# Reading a nanobody's interface with a DUF2087 protein

The starting design is a 121-residue nanobody (VHH) modelled against a DUF2087 domain-containing protein from Bacillales.

Starting design: QVQLQESGGGLVQPGGSLRLSCAASGFISDDDIMSWVRQAPGEGREWVSVISGDGDTTYYVDSVKGRFTIARDNVKNTLYLLMDSLKSDDTAVYYCAKEKLLSVGKSGIYWGQGTQVTVSS

Target: MKSSTNEAYKASVINNFMTREGRLRHIPAQYKKKLVILEHLVEQLEEGRVYPEKEINAYIQTYHEDFATIRREFIIHEYMSRDREMYVRNPRERWTKWEEV

A model of the two together, with the target as the first chain:
């Protein structure tokens, strides 16, 4: 029950905030919805792989123009870690979980 | 299409040093991100060190900081890893990797064949 309800909620948020072309319409203002979108954007990156800042910026820009805000959110909610200009995708265990909000 | 060939691996005692080289058969531009990635038997891949296209920014995983140095020579199309103070935990196959700026996720990484580094007394 909880799992199927969570899947339905996630799918609804993604459908509402992502275009058919896969771009982000805008960053959600509601915290839980924002976490769903952030997870959706970051999960395609490879765990443990190192991405220079220019690469992460370019990746985020394929979705949304405000890459600096989204990149900062990745750090705040522990989807990624930063060492100067290098970014690493964290294991899911470290992520802030939208399901627990 | 780029082909990468590593060399310089071998058997060394703890505390020893090695220099790994990675020769590219294709063009390496200022936009190419270059990496050394290692994998021990039964382990996942670990990005050991990364250098930005212009060479200005480097990354080292915590376990090798202060011991390893990454460098690139875009004129010679060569990537280096200087490894000092080697430990048994450094034993792995070391791969050279090249990544285009436009690639993300699993695609767009070009891997070398790997060179074995074994640190054993």
């Amino acid at each position: 029950m909880k799992s199927s309800t969570n899947e339905a909620y996630k799918a609804s948020v993604i459908n509402n905030f992502m275009t058919r072309e896969g771009r982000l319409r805008h960053i959600p203002a509601q915290y839980k919805k924002k976490l769903v979108i952030l997870e959706h954007l970051v999960e395609q990156l490879e765990e443990g792989r190192v991405y220079p800042e220019k690469e992460i910026n370019a990746y985020i820009q394929t979705y949304h123009e405000d890459f600096a805000t989204i990149r900062r959110e990745f750090i705040i909610h522990e989807y990624m870690s930063r060492d100067r200009e290098m970014y690493v995708r964290n294991p899911r265990e470290r992520w802030t979980k939208w399901e627990e909000v | 299409q780029v082909q990468l060939q590593e060399s310089g691996g071998g058997l060394v005692q703890p505390g020893g040093s090695l220099r790994l080289s990675c020769a590219a058969s294709g063009f390496i531009s200022d936009d190419d991100i270059m990496s050394w990635v290692r994998q021990a038997p039964g382990e996942g891949r670990e990005w050991v060190s990364v250098i930005s296209g212009d060479g200005d920014t480097t990354y080292y995983v915590d376990s090798v900081k202060g011991r390893f140095t990454i460098a690139r020579d875009n004129v010679k199309n060569t990537l280096y890893l200087l490894m000092d103070s080697l430990k048994s935990d450094d034993t792995a196959v070391y791969y050279c990797a090249k990544e285009k700026l436009l690639s993300v996720g699993k695609s767009g990484i070009y891997w070398g064949q790997g060179t074995q580094v074994t640190v054993s007394s």

Every structure and binding outcome here comes from computation, not measurement. Residues are numbered sequentially along each chain, not by an antibody scheme.

The binder's framework W47 and CDR2 residues V50 and Y59 gather around the target's strand residue V50, with the CDR2 pair also covering target M86. Binder K65 forms a salt bridge with target D83. CDR1 rests on target P52 and E55, while CDR3 stretches from target R49 to the helix bearing E55 and Y59.

## E99K and L101F

In CDR3, E99 pairs with target R49 near the like-charged E55, and L101 lies against target K54 and E55. What do E99K and L101F do to affinity?

Prediction: They reduce it. The mutant has no reliable pose, perhaps because lysine turns an attraction to target R49 into repulsion. The starting design remains the running best.

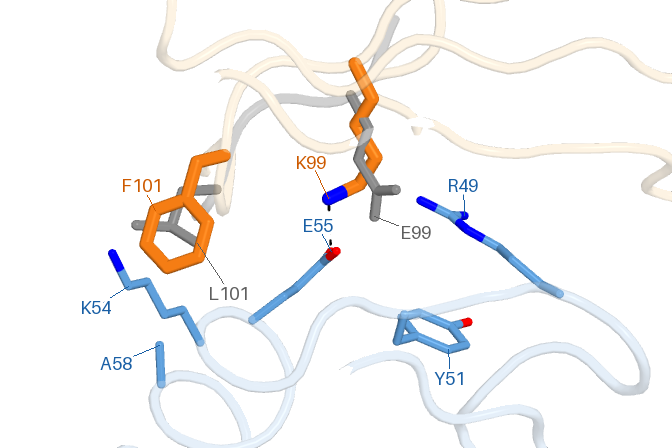
E99K and L101F near target R49, K54 and E55, with old side chains gray, new ones orange and target residues blue. The close-ups each come from a single predicted structure, whose polar contacts are dashed; the discussion ignores those that don't recur across predictions.

## V50I, T57V and Y59F

These CDR2 residues all touch target M86, and T57 also hydrogen-bonds to target E85. Is binding lower or higher after V50I, T57V and Y59F?

Prediction: Lower. The mutant cannot be placed with confidence. Lost hydroxyl groups or crowding by isoleucine could be responsible.

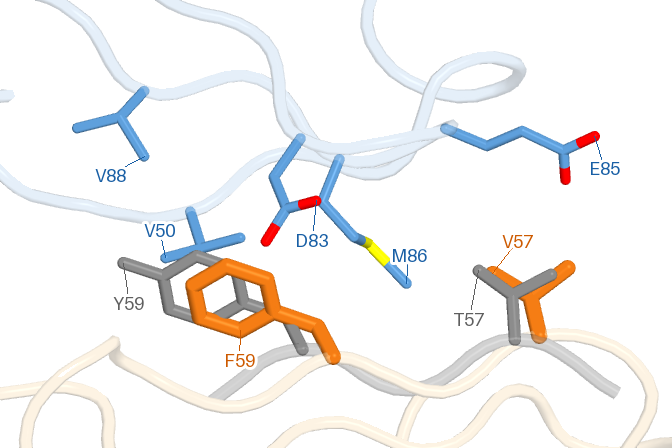
Y59F and T57V beside target V50, D83, E85 and M86.

## E99D and G108H

Binder E99 forms a salt bridge with target R49, while G108, also in CDR3, has no lasting contact. Do E99D and G108H weaken binding?

Prediction: Yes, they do. No dependable pose emerges. Aspartate keeps the charge but may be too short, or histidine may disturb the loop.

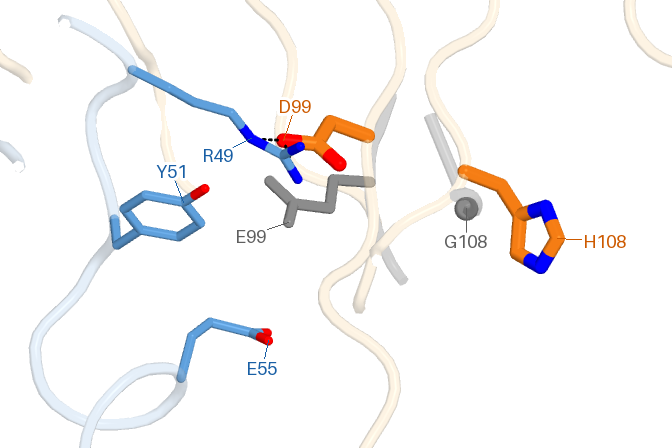
E99D and G108H with target R49, Y51 and E55.

## V104G, G108D and I109R

In CDR3, V104 touches target Y59, I109 touches target R49, and G108 has no regular partner. What do V104G, G108D and I109R do to affinity?

Prediction: They leave it about the same, and are not kept. The pose shifts, with the backbone of binder G104 hydrogen-bonding to target Y63. Binder R109 bonds to the target's Q44 backbone and pairs with E46, though near the positive R49. Losses elsewhere, including the salt bridge to target D83, may cancel these gains.

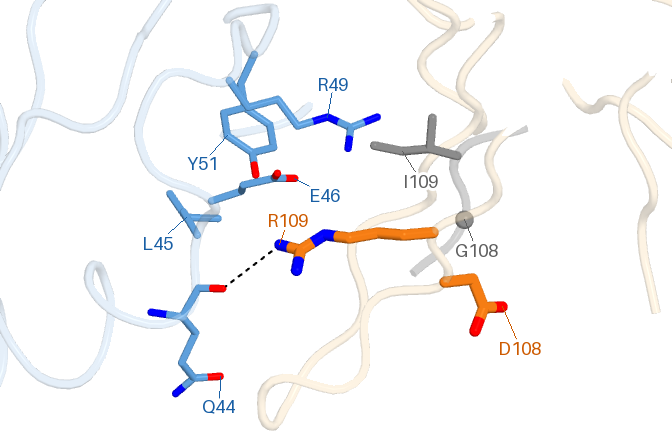
I109R and G108D near target Q44, E46 and R49.

## S52F, E99S and S103T

CDR2's S52 grazes target M86; in CDR3, E99 pairs with target R49 and S103 has no stable contact. Is binding lower or higher after S52F, E99S and S103T?

Prediction: Lower. The pose becomes uncertain, plausibly because the salt bridge is removed or phenylalanine lacks room.

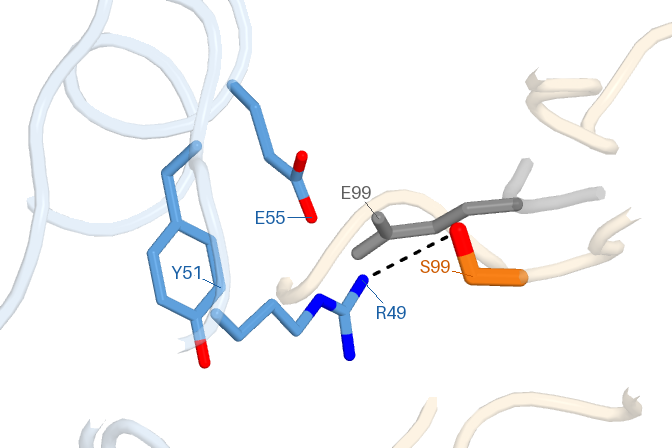
E99S beside target R49, Y51 and E55.

## V50I, S52F and L101W

Binder V50 sits on target V50 and M86, S52 skims that methionine, and binder L101 meets target K54 and E55. Do V50I, S52F and L101W weaken binding?

Prediction: Yes, they do. No trustworthy pose is found. All three side chains grow, so crowding is a reasonable guess.

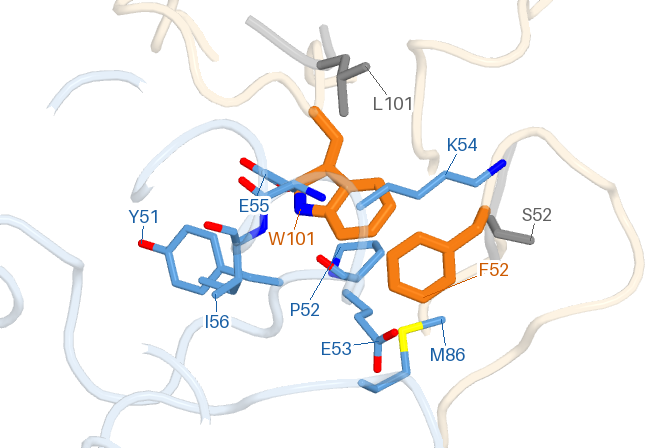
L101W and S52F, overlaid on the earlier pose, near target P52, K54, E55 and M86.

## T57S

In CDR2, T57 hydrogen-bonds to target E85 and leans on target M86. What does T57S do to affinity?

Prediction: It raises it, and this mutant becomes the running best. Serine keeps the hydrogen bond and now nestles against target E85, while binder L101 gains contact with target P52. Shedding a methyl group while keeping the hydroxyl may allow a closer fit.

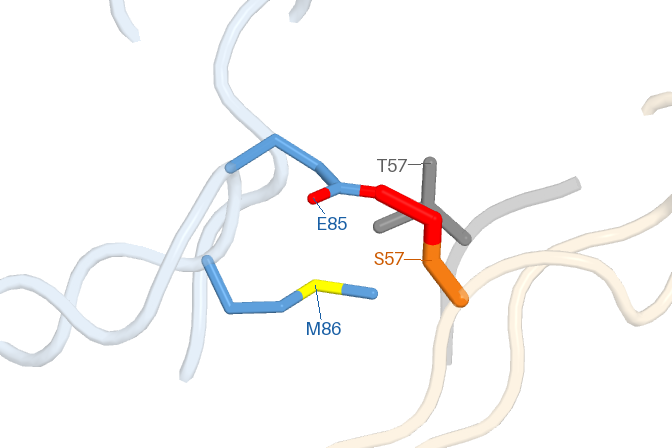
T57S beside target E85 and M86.

## I33T, K100R and V104R

In the running best, CDR1's I33 rests on target P52, while CDR3's K100 and V104 make no consistent contact. Is binding lower or higher after I33T, K100R and V104R?

Prediction: Higher, and all three are carried forward. Binder T33 stays on target P52 and hydrogen-bonds to E55, while binder R100 only brushes target R49 and E55. Binder R104 lies on target T62 and Y63 and bonds to the backbone of target E21. Its reach probably extends the interface, though the credit cannot be divided.

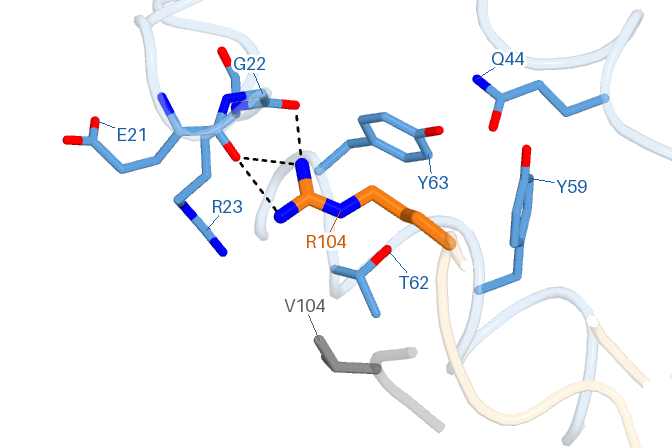
V104R near target E21, T62 and Y63, with the earlier binder overlaid on the mutant's pose.

## R104K, S107N and I109L

Binder R104 spans target E21, T62 and Y63. Further along CDR3, S107 grazes target R49 and I109 presses against it. Do R104K, S107N and I109L weaken binding?

Prediction: Yes, they do. Binder N107 gains a hydrogen bond to target Y51, and L109 stays on target R49. Binder K104 touches target G22 and T62 but gives up E21 and Y63, which may outweigh the gain.

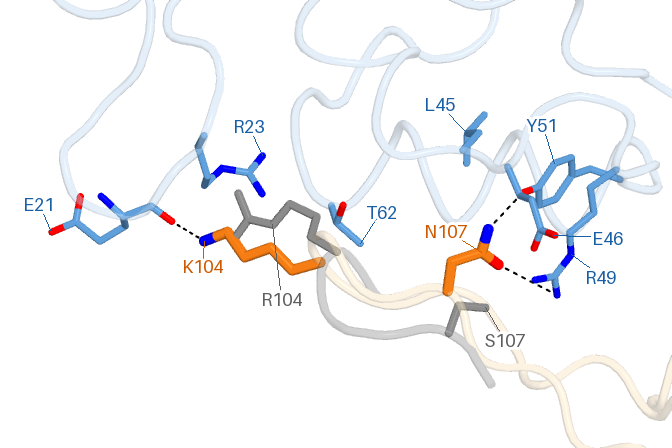
R104K and S107N with target E21, R49, Y51 and T62.

## S29F

S29, in CDR1, has no persistent contact with the target. What does S29F do to affinity?

Prediction: It reduces it. Phenylalanine finds no partner either, so the contacts do not explain the result.

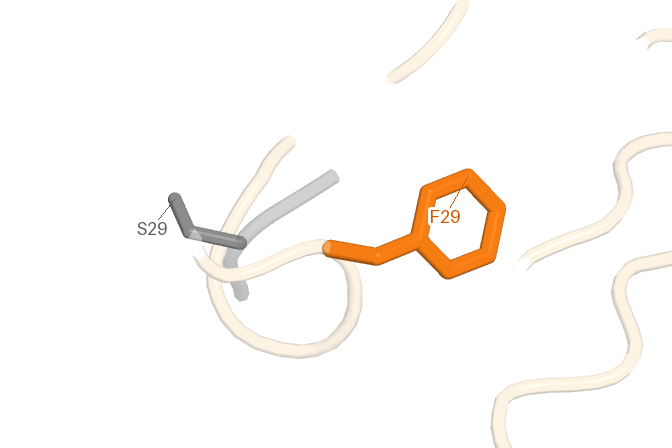
S29F, with no target residue near enough to draw.

## S57D, T58R and R104G

In CDR2, S57 now only skims target E85 and M86, and T58 grazes the latter. Binder R104 holds target E21, T62 and Y63. Is binding lower or higher after S57D, T58R and R104G?

Prediction: Lower. Binder D57 lies against target E85, R58 remains peripheral, and G104 scarcely reaches target Q44 and Y59. Likely costs are the lost arginine contacts and the meeting of two acids.

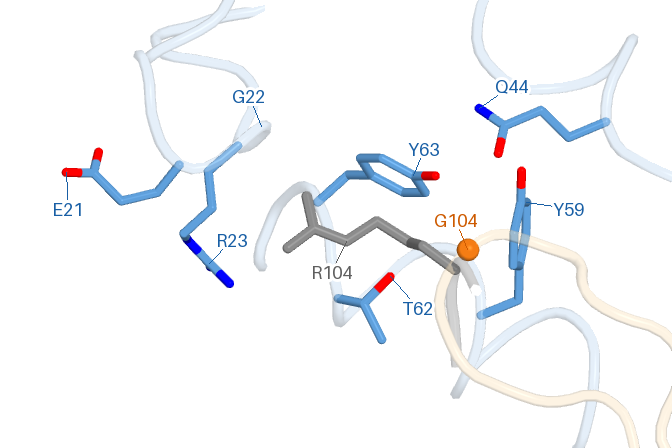
R104G near target E21, Q44, Y59, T62 and Y63.

## G105W, S107D and I109R

In CDR3, G105 has no regular partner, S107 brushes target R49, and I109 rests against that same arginine. Do G105W, S107D and I109R weaken binding?

Prediction: No, they strengthen it, and all join the running best. Binder W105 covers target T62, while D107 and R109 form salt bridges with target R49 and E46 respectively. Binder R104 trades its bond to target E21 for one to T62 and reaches target Y59. Added packing and charge pairing seem to outweigh binder R109's closeness to the positive target R49.

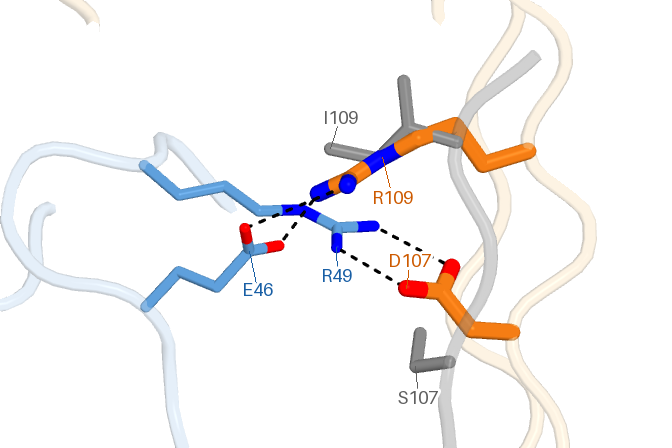
I109R and S107D beside target E46 and R49.

## L102R and G108D

CDR3's L102 lightly touches target A58, and binder G108 still lacks a lasting contact. What do L102R and G108D do to affinity?

Prediction: They raise it, and both are kept. Neither gains a contact. Elsewhere, binder Y59 settles against target D83, and binder R104 loses a hydrogen bond to target T62. These small shifts offer no clear explanation.

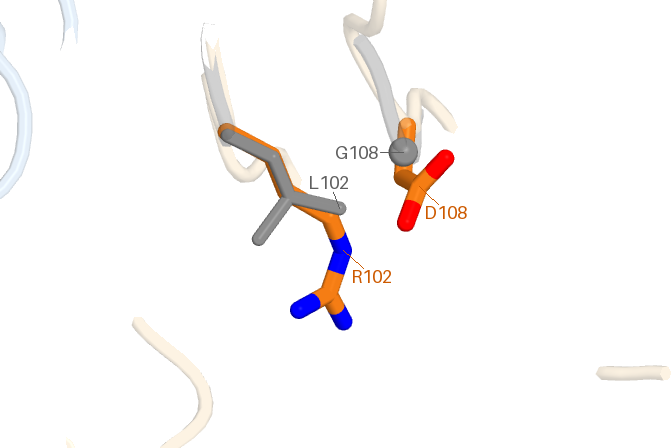
L102R and G108D, with no target residue close enough to show.

## T33W and E99Y

Binder T33 sits on target P52, and binder E99 now lies against target R49. Is binding lower or higher after T33W and E99Y?

Prediction: Much lower. The mutant has no credible pose, suggesting that one or both sites cannot house a large ring.

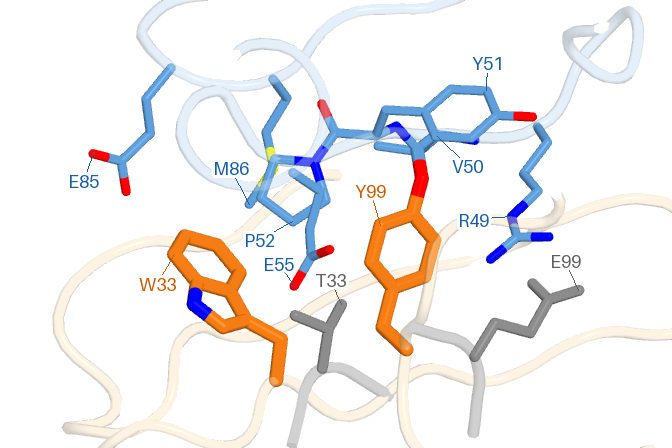
E99Y and T33W near target R49, P52 and E55.

## S52G and L101F

Binder S52 grazes target M86. Binder L101 now nestles against target Y51 and Y59, with its backbone bonded to target E55. Do S52G and L101F weaken binding?

Prediction: Yes, they do. Glycine remains marginal, while phenylalanine keeps leucine's partners and adds target L45. However, binder E99 loses its packing against target R49, as does binder R104 against target G22. The ring may be displacing the rest of CDR3.

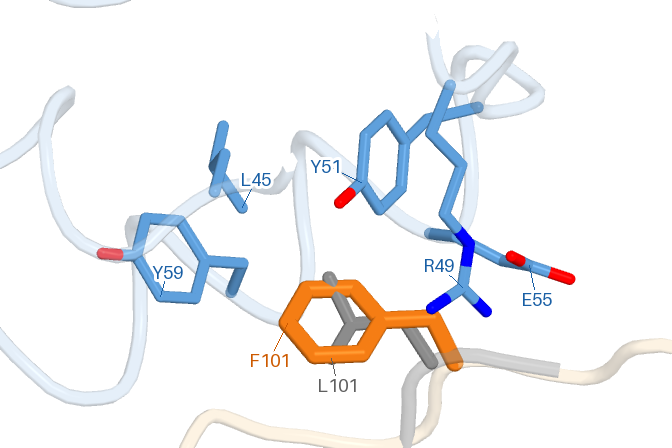
L101F among target L45, Y51, E55 and Y59.

## L101F

Binder L101 again starts against target Y51, E55 and Y59, and this time binder S52 is unchanged. What does L101F alone do to affinity?

Prediction: It reduces it. The ring again reaches target L45, and the same packing against target R49 and G22 disappears. L101F is thus sufficient for a predicted loss, probably because its bulk costs contacts elsewhere in the loop.

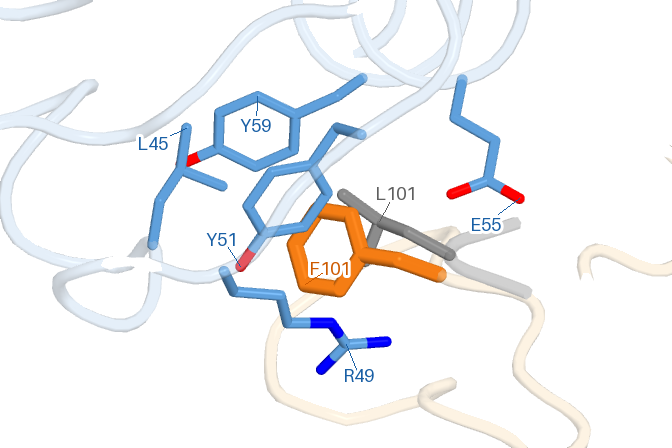
L101F alone, with target L45, R49, Y51 and Y59.

## E99Y, R100Y and S103Y

In CDR3, E99 meets target R49, R100 lies on target E55, and S103 skims target Y59 and T62. Is binding lower or higher after E99Y, R100Y and S103Y?

Prediction: Much lower. The binder cannot be reliably positioned. The tyrosines add bulk and remove charges that complement the target, and either effect could matter.

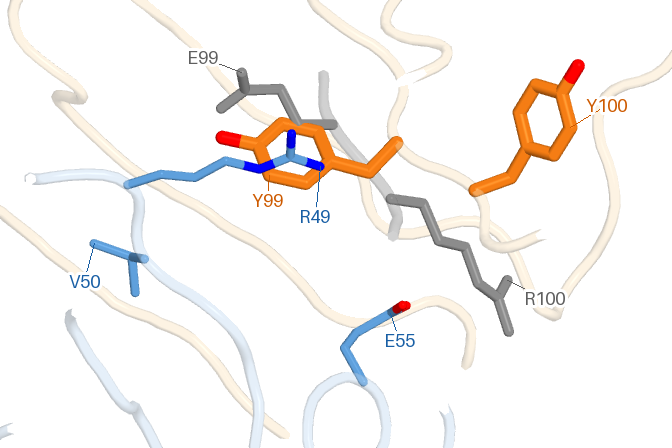
E99Y and R100Y near target R49, V50 and E55.

## R104Q

Binder R104 lies against target G22, Y59, T62 and Y63. It hydrogen-bonds to the backbones of target G22 and T62, and through its own backbone to target Q44. Does R104Q weaken binding?

Prediction: No, binding looks unaffected, and the running best keeps arginine. Glutamine preserves those hydrogen bonds and most of the packing, while binder S103 gains contact with target T62. Reach and hydrogen bonding appear to matter more here than charge.

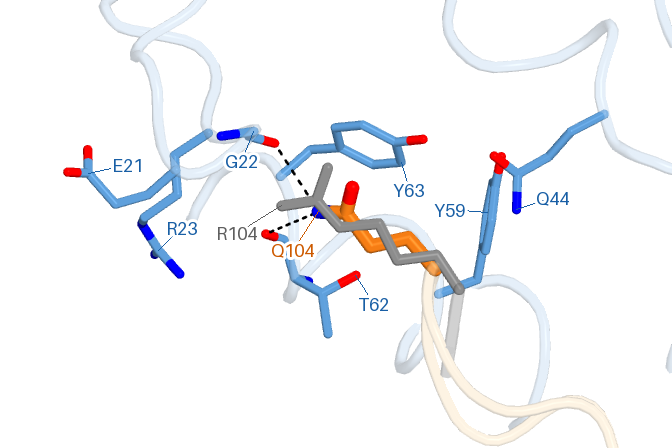
R104Q among target G22, Q44, Y59, T62 and Y63.

## The overall best design

The overall best carries I33T, T57S, K100R, L102R, V104R, G105W, S107D, G108D and I109R. It is predicted to bind far better than the start, with a confidently modelled interface.

Final sequence: QVQLQESGGGLVQPGGSLRLSCAASGFISDDDTMSWVRQAPGEGREWVSVISGDGDSTYYVDSVKGRFTIARDNVKNTLYLLMDSLKSDDTAVYYCAKERLRSRWKDDRYWGQGTQVTVSS

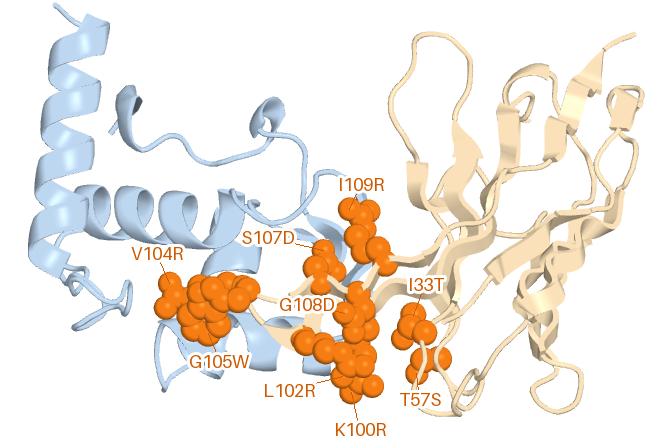
The final complex, with the target pale blue, the binder pale orange and side chains that differ from the start as orange spheres.

## What this target wants from a binder

The predictions favor a hydrophobic and aromatic core, with binder W47, V50 and Y59 over the target's V50 and M86 patch. At its edge, they favor a small hydroxyl side chain at binder position 57 for target E85, while binder K65 pairs with target D83.

In CDR3, the favored design matches the target's charges: binder E99 and D107 face target R49, binder R100 faces target E55, and binder R109 faces target E46. Leucine at binder position 101 suits target Y51 and Y59. Position 104 appears to need a long hydrogen-bonding side chain, arginine or glutamine, reaching target G22, T62 and Y63. Binder W105 adds packing nearby, though its contribution, like those of the charge pairs, is never isolated.

The predictions disfavor phenylalanine at binder positions 101 and 29. Every mutant that replaces binder E99, or puts a large ring at position 33, 52 or 100, also loses a reliable pose, although each carries other replacements too. Extra bulk at the center of this interface is expected to cost more than it gains.